Client: The target is a bacterial TNase-like domain-containing protein.

Target sequence: MKNILFIVLLLPAINCFGEDSFRVVSVHDGDSVTVLTVEKKQIKIRLEGIDAPELKQAFGSRAKEHLSSLIMGKDVTLILKGEDLYNRTLSKILLDGQDVNLTMISDGFAWHYSKYSKDKKFAEAEAEARTKKKGLWKDQDPVAPWDYRSNQKVKK

Starting minibinder: PPPPLDEDEEERAEERRRRRQEYIDMFQRIREEGKDPEDFSRRFRELEREARADPDLRPLFYLFRAAYRRQLRELRRAQ

Consultant: All structures and outcomes here are predicted by a model, and none is measured.

Client: What does Gln28→Arg/Tyr62→Trp/Leu63→Val do to the binder?

Consultant: In binder helix 3, Leu63 rests on target Phe22, Ile43 and Leu80, and Tyr62 on target Lys41. Gln28, in helix 1, has no regular partner. Computed binding goes down sharply, with no reliable placement on the target, so the starting design stays the baseline. Valine may be too short for that hydrophobic patch, though any of the three mutations could be responsible.

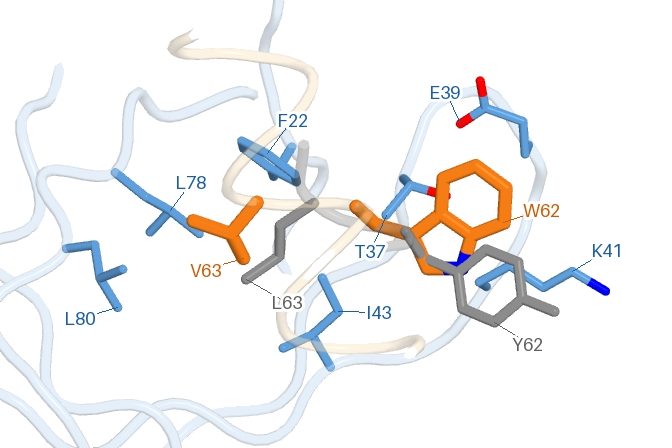
Leu63→Val and Tyr62→Trp near target Phe22, Lys41, Ile43 and Leu80, with old side chains gray, new ones orange and target residues blue. Dashes in these pictures mark polar contacts in a single prediction; the description keeps to bonds found in a majority of the models.

Client: How about Glu14→Ile/Tyr62→Asp/Arg70→His?

Consultant: Glu14 in helix 1 grazes target Leu85, Tyr62 meets target Lys41, and Arg70 in helix 3 forms a salt bridge with target Glu19. The variant scores below the baseline and has no dependable pose. Adding an acid and removing a positive charge may suit the target's nearby acidic loops poorly.

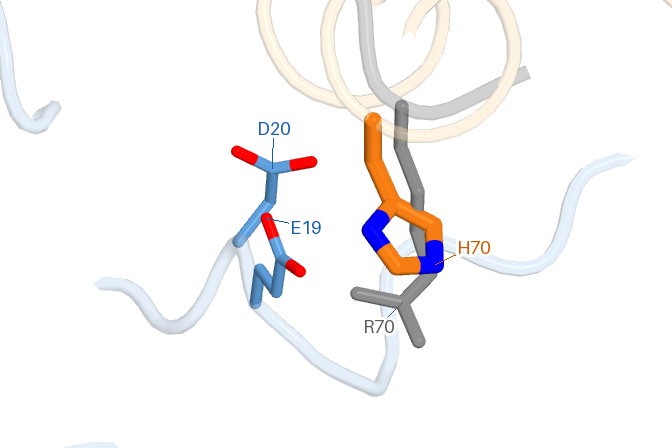
Arg70→His beside target Glu19 and Asp20.

Client: And Glu14→Val/Phe27→Tyr/Arg70→Ile?

Consultant: Alongside Glu14 and Arg70, this changes Phe27, which lies in helix 1 against target Cys16. The design is far less likely to bind, by the model, and its position is uncertain. Isoleucine cannot keep the salt bridge to target Glu19, which is one possible cost.

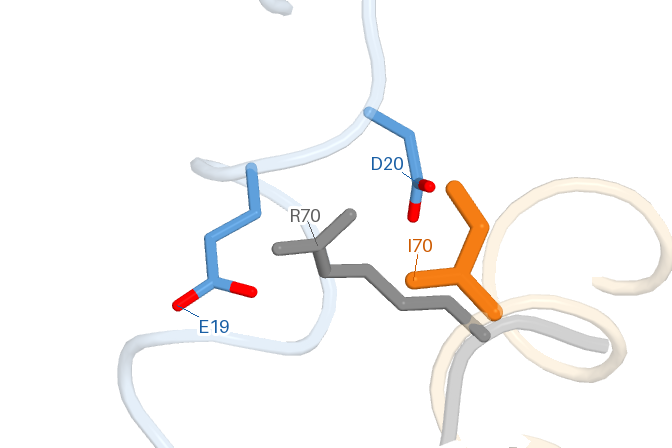
Arg70→Ile near target Glu19 and Asp20, with the variant laid onto the earlier pose.

Client: What happens with Pro4→Phe/Arg20→His?

Consultant: Pro4, in the binder's opening loop, touches target Lys153. Arg20 in helix 1 makes a salt bridge with target Glu83 and hydrogen bonds to target Asn87 and the Asp84 backbone. Computed binding goes up, and this becomes the baseline. His20 sits against target Gly82 and Glu83, hydrogen bonding to the latter, while Phe4 only brushes Lys153. Elsewhere, binder Pro2 gains contact with target Arg149, and binder Gln28 with target Cys16. A smaller residue may fit position 20 better, but the step doesn't separate the two mutations.

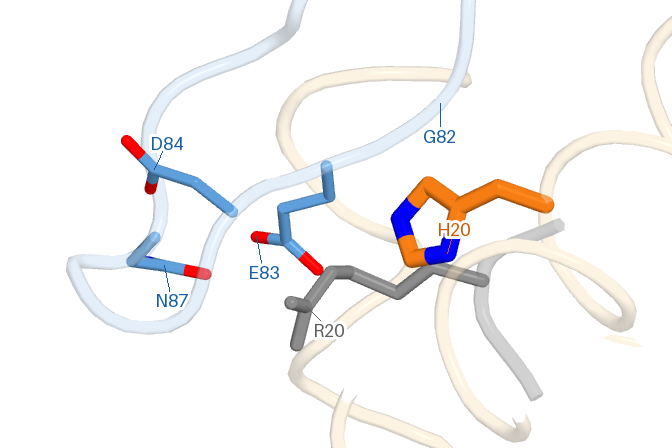
Arg20→His among target Gly82, Glu83, Asp84 and Asn87.

Client: From there, what about Phe27→Ile/Leu63→Phe?

Consultant: Phe27 now contacts target Cys16 and Phe17, and Leu63 nestles among target Phe17, Phe22, Ile43 and Leu78. The pair is greatly inferior by the score, and no trustworthy complex emerges. Both replacements remain hydrophobic, which suggests that shape matters too.

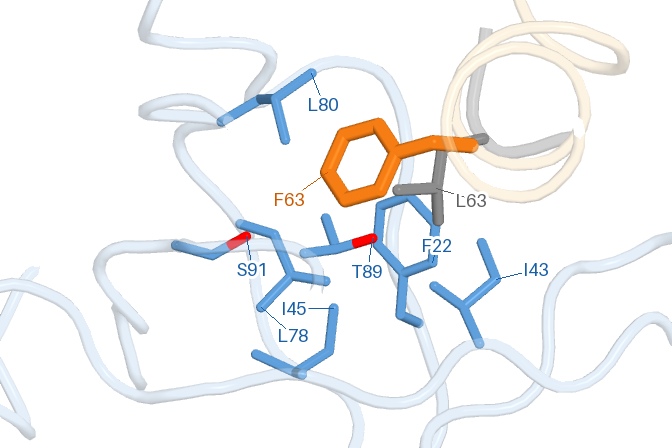
Leu63→Phe facing target Phe22, Ile43, Leu78 and Leu80.

Client: How does His20→Lys/Gln28→Asn/Ala66→Pro fare?

Consultant: His20 hydrogen bonds to target Glu83, Gln28 touches target Asn15 and Cys16, and Ala66 in helix 3 skims target Asp20, Phe22 and Val38. This scores above the baseline and replaces it. In a shifted pose, Lys20 forms a salt bridge with target Glu83 and a hydrogen bond to Asn87. Asn28 hydrogen bonds to the backbone of target Leu80, and Pro66 settles on target Asp20 and Phe22, while binder Phe27 leaves target Cys16 and Phe17. Charge pairing and closer packing may both contribute.

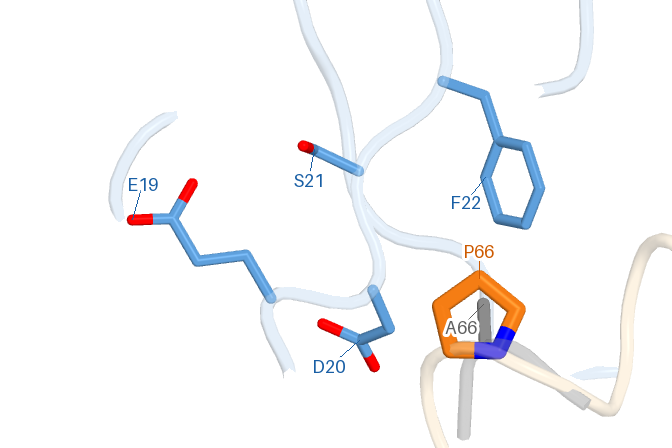
Ala66→Pro by target Asp20, Ser21 and Phe22, with the old binder laid onto the new pose.

Client: What comes of Tyr62→Arg/Arg70→Pro?

Consultant: Here Tyr62 lies against target Glu39 and Lys41, and Arg70 pairs with target Asp20. Computed binding drops steeply, leaving no clear pose. Proline removes a salt bridge and could distort helix 3, though losing the tyrosine ring may matter as well.

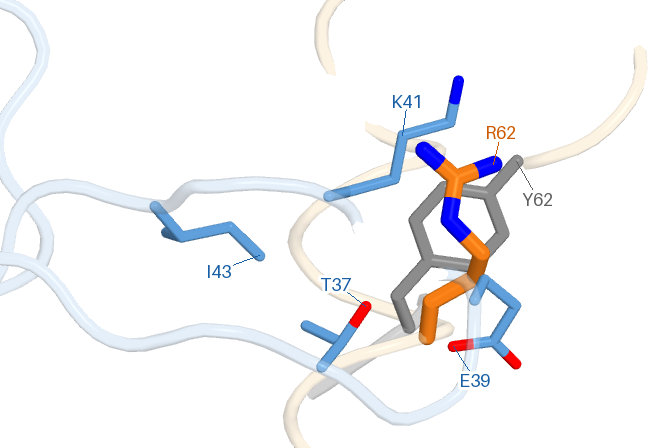
Tyr62→Arg near target Glu39 and Lys41, with the variant laid onto the earlier pose.

Client: And Arg17→Trp alone?

Consultant: Arg17, in helix 1, runs along target Glu83, Asp84 and Leu85. The variant scores far below the baseline and cannot be placed reliably. A rigid, neutral ring probably suits this acidic stretch less than a flexible, positive chain does.

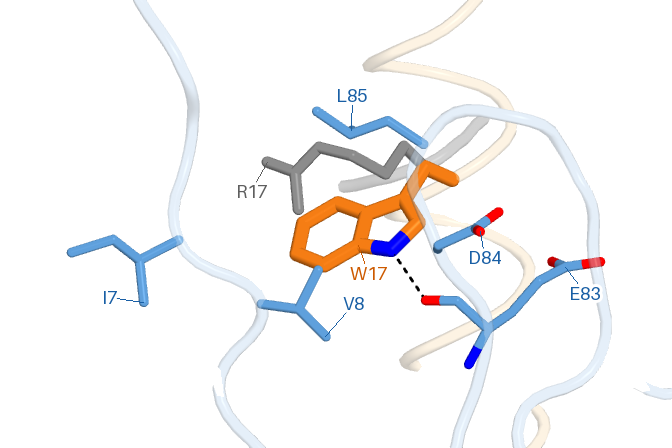
Arg17→Trp with target Glu83, Asp84 and Leu85.

Client: What about its neighbor, Arg16→Tyr?

Consultant: Arg16 makes only glancing contact with target Leu85 and Asn87. By the model, the mutant is much less likely to bind, and its pose is unresolved. Such light contacts don't explain so large a loss.

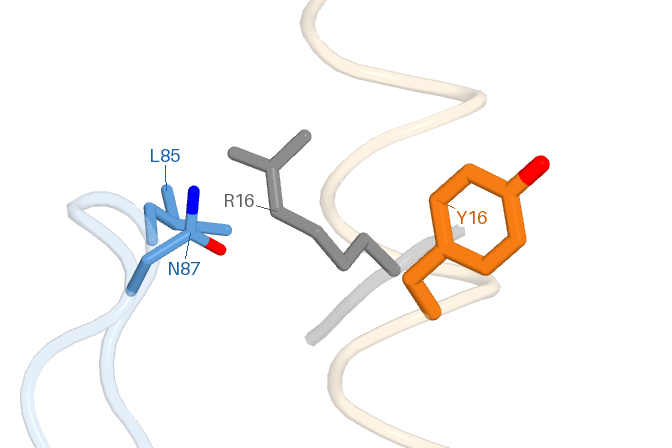
Arg16→Tyr next to target Leu85 and Asn87.

Client: How does Arg17→Gln/Tyr62→Trp compare?

Consultant: Arg17 lines target residues 83 to 85, and Tyr62 leans on target Glu39 and Lys41. The result is far inferior by the score, without a credible pose. The lost charge, the larger ring or both could be at fault.

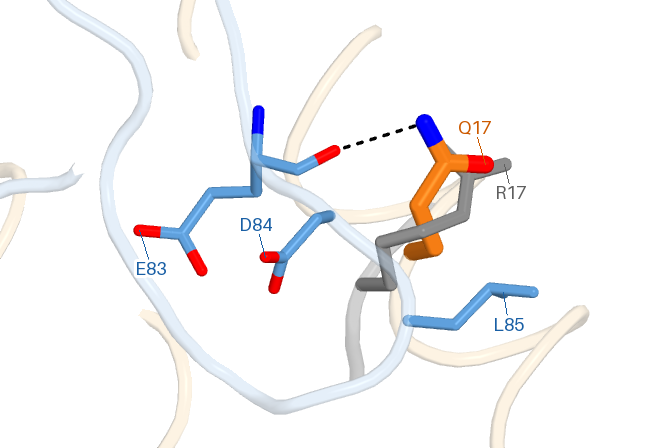
Arg17→Gln alongside target Glu83, Asp84 and Leu85.

Client: And Arg16→Pro/Leu63→Phe?

Consultant: Arg16 is at the fringe of the interface, whereas Leu63 sits among target Phe22, Ile43, Leu80 and Thr89. Computed binding goes down a long way, and the new contacts are uncertain. Proline may disrupt helix 1, and phenylalanine may crowd the patch.

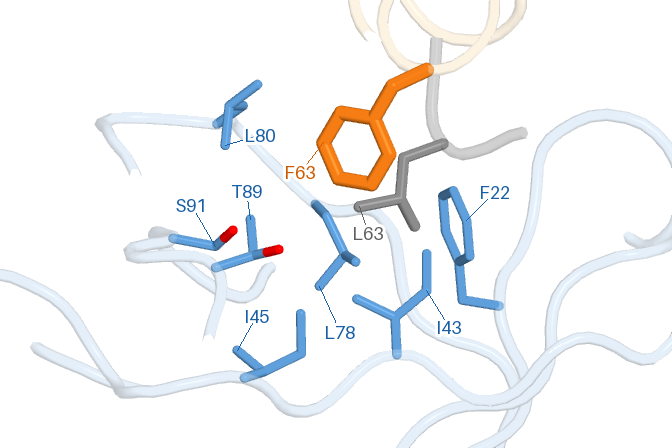
Leu63→Phe amid target Phe22, Ile43, Leu80 and Thr89.

Client: What does Ile24→Thr/Leu63→Val give?

Consultant: Ile24 in helix 1 covers target Leu80 and Gly82, adjoining the patch under binder Leu63. This step lands far below the baseline in score, with no settled placement. Both side chains shrink, so the binder plausibly buries less hydrophobic surface around target Leu80.

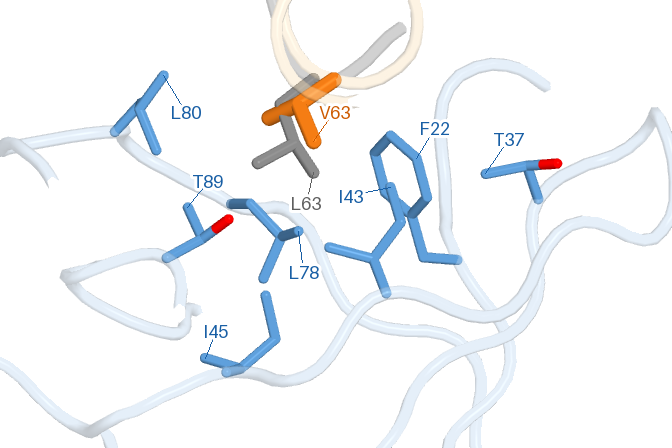
Leu63→Val opposite target Phe22, Ile43, Leu80 and Thr89.

Client: What about Lys20→Arg, restoring the original residue?

Consultant: Lys20 holds a salt bridge to target Glu83 and a hydrogen bond to target Asn87. The design becomes much less likely to bind, by the model, which finds no convincing pose. The charge is unchanged, so size or geometry is the likely cause. Arginine reaches both partners in the starting design, but the shifted interface may no longer accommodate its broader tip.

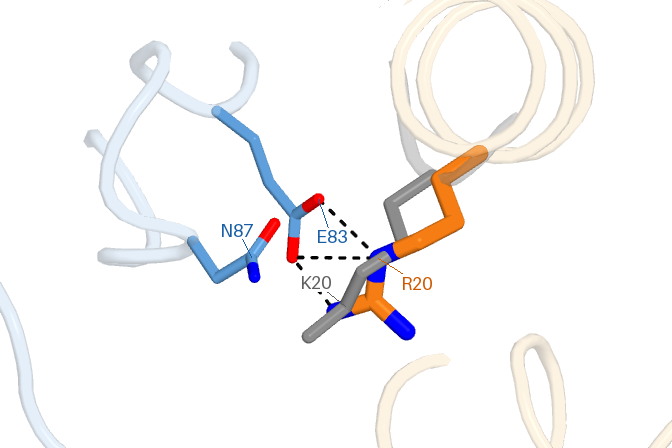
Lys20→Arg beside target Glu83 and Asn87.

Client: And Arg17→Asn?

Consultant: This again replaces the arginine along target Glu83, Asp84 and Leu85. Computed binding goes down. The binder shifts, with Asn17 touching target Glu83 and hydrogen bonding to the Asp84 backbone. Binder Arg16 gains contacts with target Leu85 and Asn87, but binder Gln21 loses those with target Lys81 and Gly82. Every replacement tried for Arg17 is neutral and scores lower, suggesting that its charge or reach is useful.

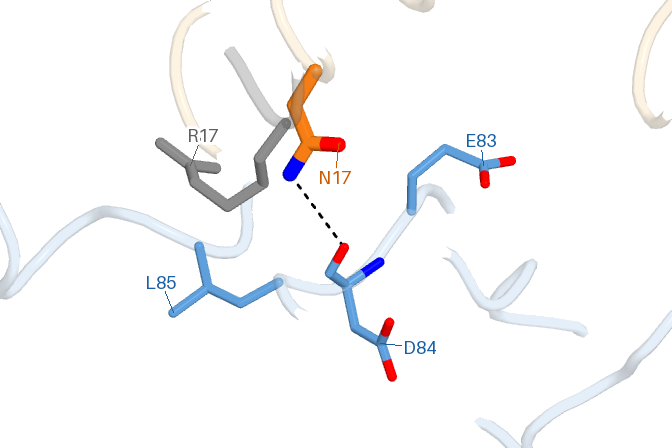
Arg17→Asn near target Glu83, Asp84 and Leu85.

Client: What happens with Ala67→Ile?

Consultant: Ala67, in helix 3, has no consistent contact with the target in this baseline. The mutant is far superior by the score and is carried forward. Ile67 reaches target Phe22 and Leu80, and binder Phe27 now meets Leu80 too. As the only mutation, it earns the credit, probably because it fills hydrophobic space that alanine leaves empty.

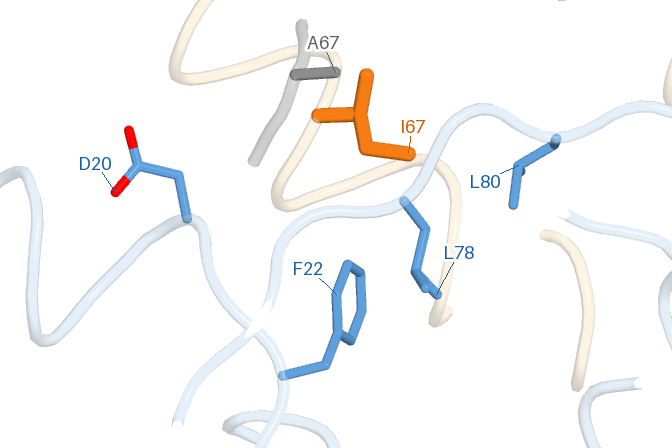
Ala67→Ile with target Phe22, Leu78 and Leu80.

Client: How about Ile24→Arg/Phe64→Val/Arg65→Ala?

Consultant: Ile24 touches target Leu80 and Gly82. In helix 3, Phe64 also touches that leucine, and Arg65 forms a salt bridge with target Glu39. Computed binding falls heavily, and no pose is well supported. Putting a charge by the hydrophobic patch, trimming a ring and removing an ion pair could each hurt.

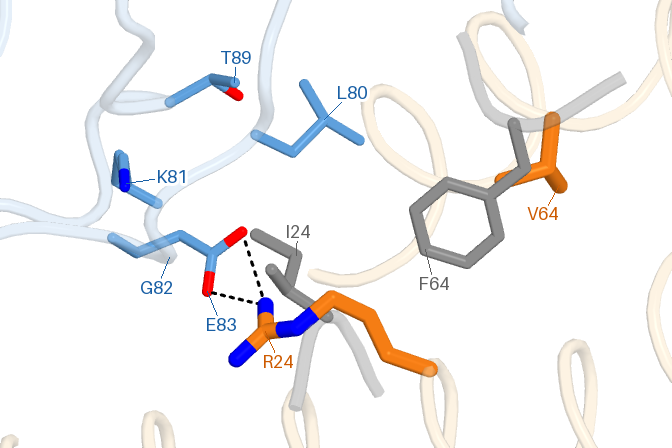
Ile24→Arg and Phe64→Val around target Leu80, Gly82 and Thr89.

Client: And Gln21→Thr/Pro59→Glu/Arg77→Ala?

Consultant: Gln21 in helix 1 rests on target Gly82 and hydrogen bonds to the backbone of target Lys81 and Glu83. In helix 3, Pro59 just reaches target Ile43, and Arg77 has no lasting contact. The variant is more likely to bind, by the model, and becomes the baseline. Thr21 keeps the Gly82 contact and the Glu83 backbone bond, while Glu59 and Ala77 remain peripheral. Binder Ile24, Arg69 and Arg70 gain contacts with target Lys81, Glu19 and Thr77, respectively. Those adjustments may explain the gain, but no single mutation can claim it.

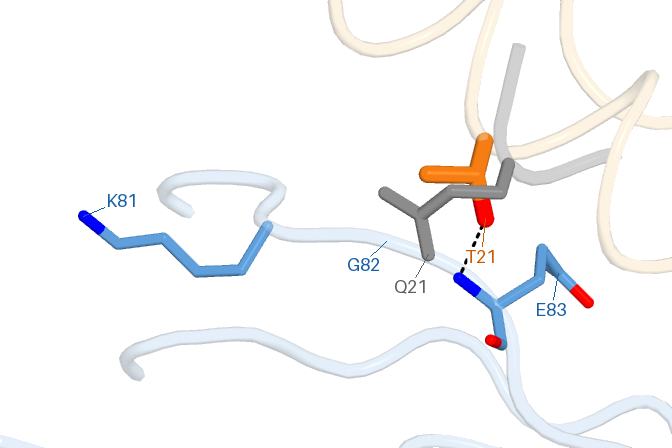
Gln21→Thr against target Lys81, Gly82 and Glu83.

Client: Which design is best overall?

Consultant: That one, which scores far above the start and has a confidently predicted interface. It carries Pro4→Phe/Arg20→Lys/Gln21→Thr/Gln28→Asn/Pro59→Glu/Ala66→Pro/Ala67→Ile/Arg77→Ala.

Final sequence: PPPFLDEDEEERAEERRRRKTEYIDMFNRIREEGKDPEDFSRRFRELEREARADPDLRELFYLFRPIYRRQLRELRAAQ

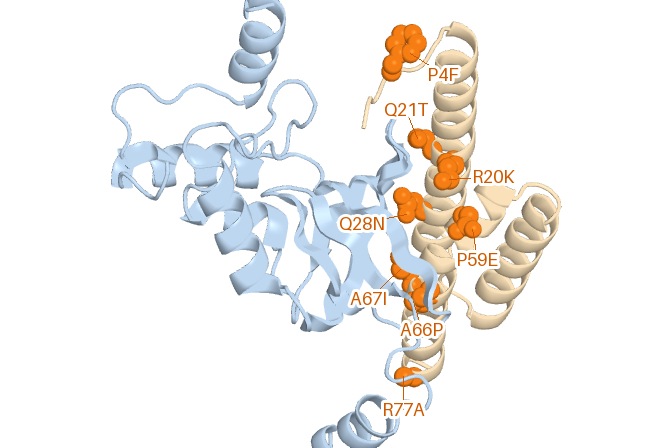
The final complex, with the target pale blue, the binder pale orange and side chains that differ from the start as orange spheres.

Client: So what does this target want from a binder?

Consultant: The predictions favor a closely fitted hydrophobic center over the target strands bearing Phe22, Ile43, Leu78 and Leu80. Binder Ile24, Phe27, Leu63, Phe64, Pro66 and Ile67 supply it, with the clearest evidence for isoleucine at 67. Beside them, the short polar Thr21 and Asn28 hydrogen bond to the target's backbone, and binder Tyr62 lies on target Glu39 and Lys41.

Around that center, they favor positive side chains facing the target's acids. On helix 1, that means Arg17 along target Glu83 and Asp84, and lysine rather than arginine at 20. On helix 3, Arg65 and Arg69 pair with target Glu39, and Arg70 and Arg73 with target Asp20.

Single mutations argue against tryptophan or asparagine at binder position 17 and tyrosine at 16. The predictions also discourage resizing Leu63, making Ile24 polar, and replacing Tyr62 or Arg70, though that evidence comes only from combined mutations.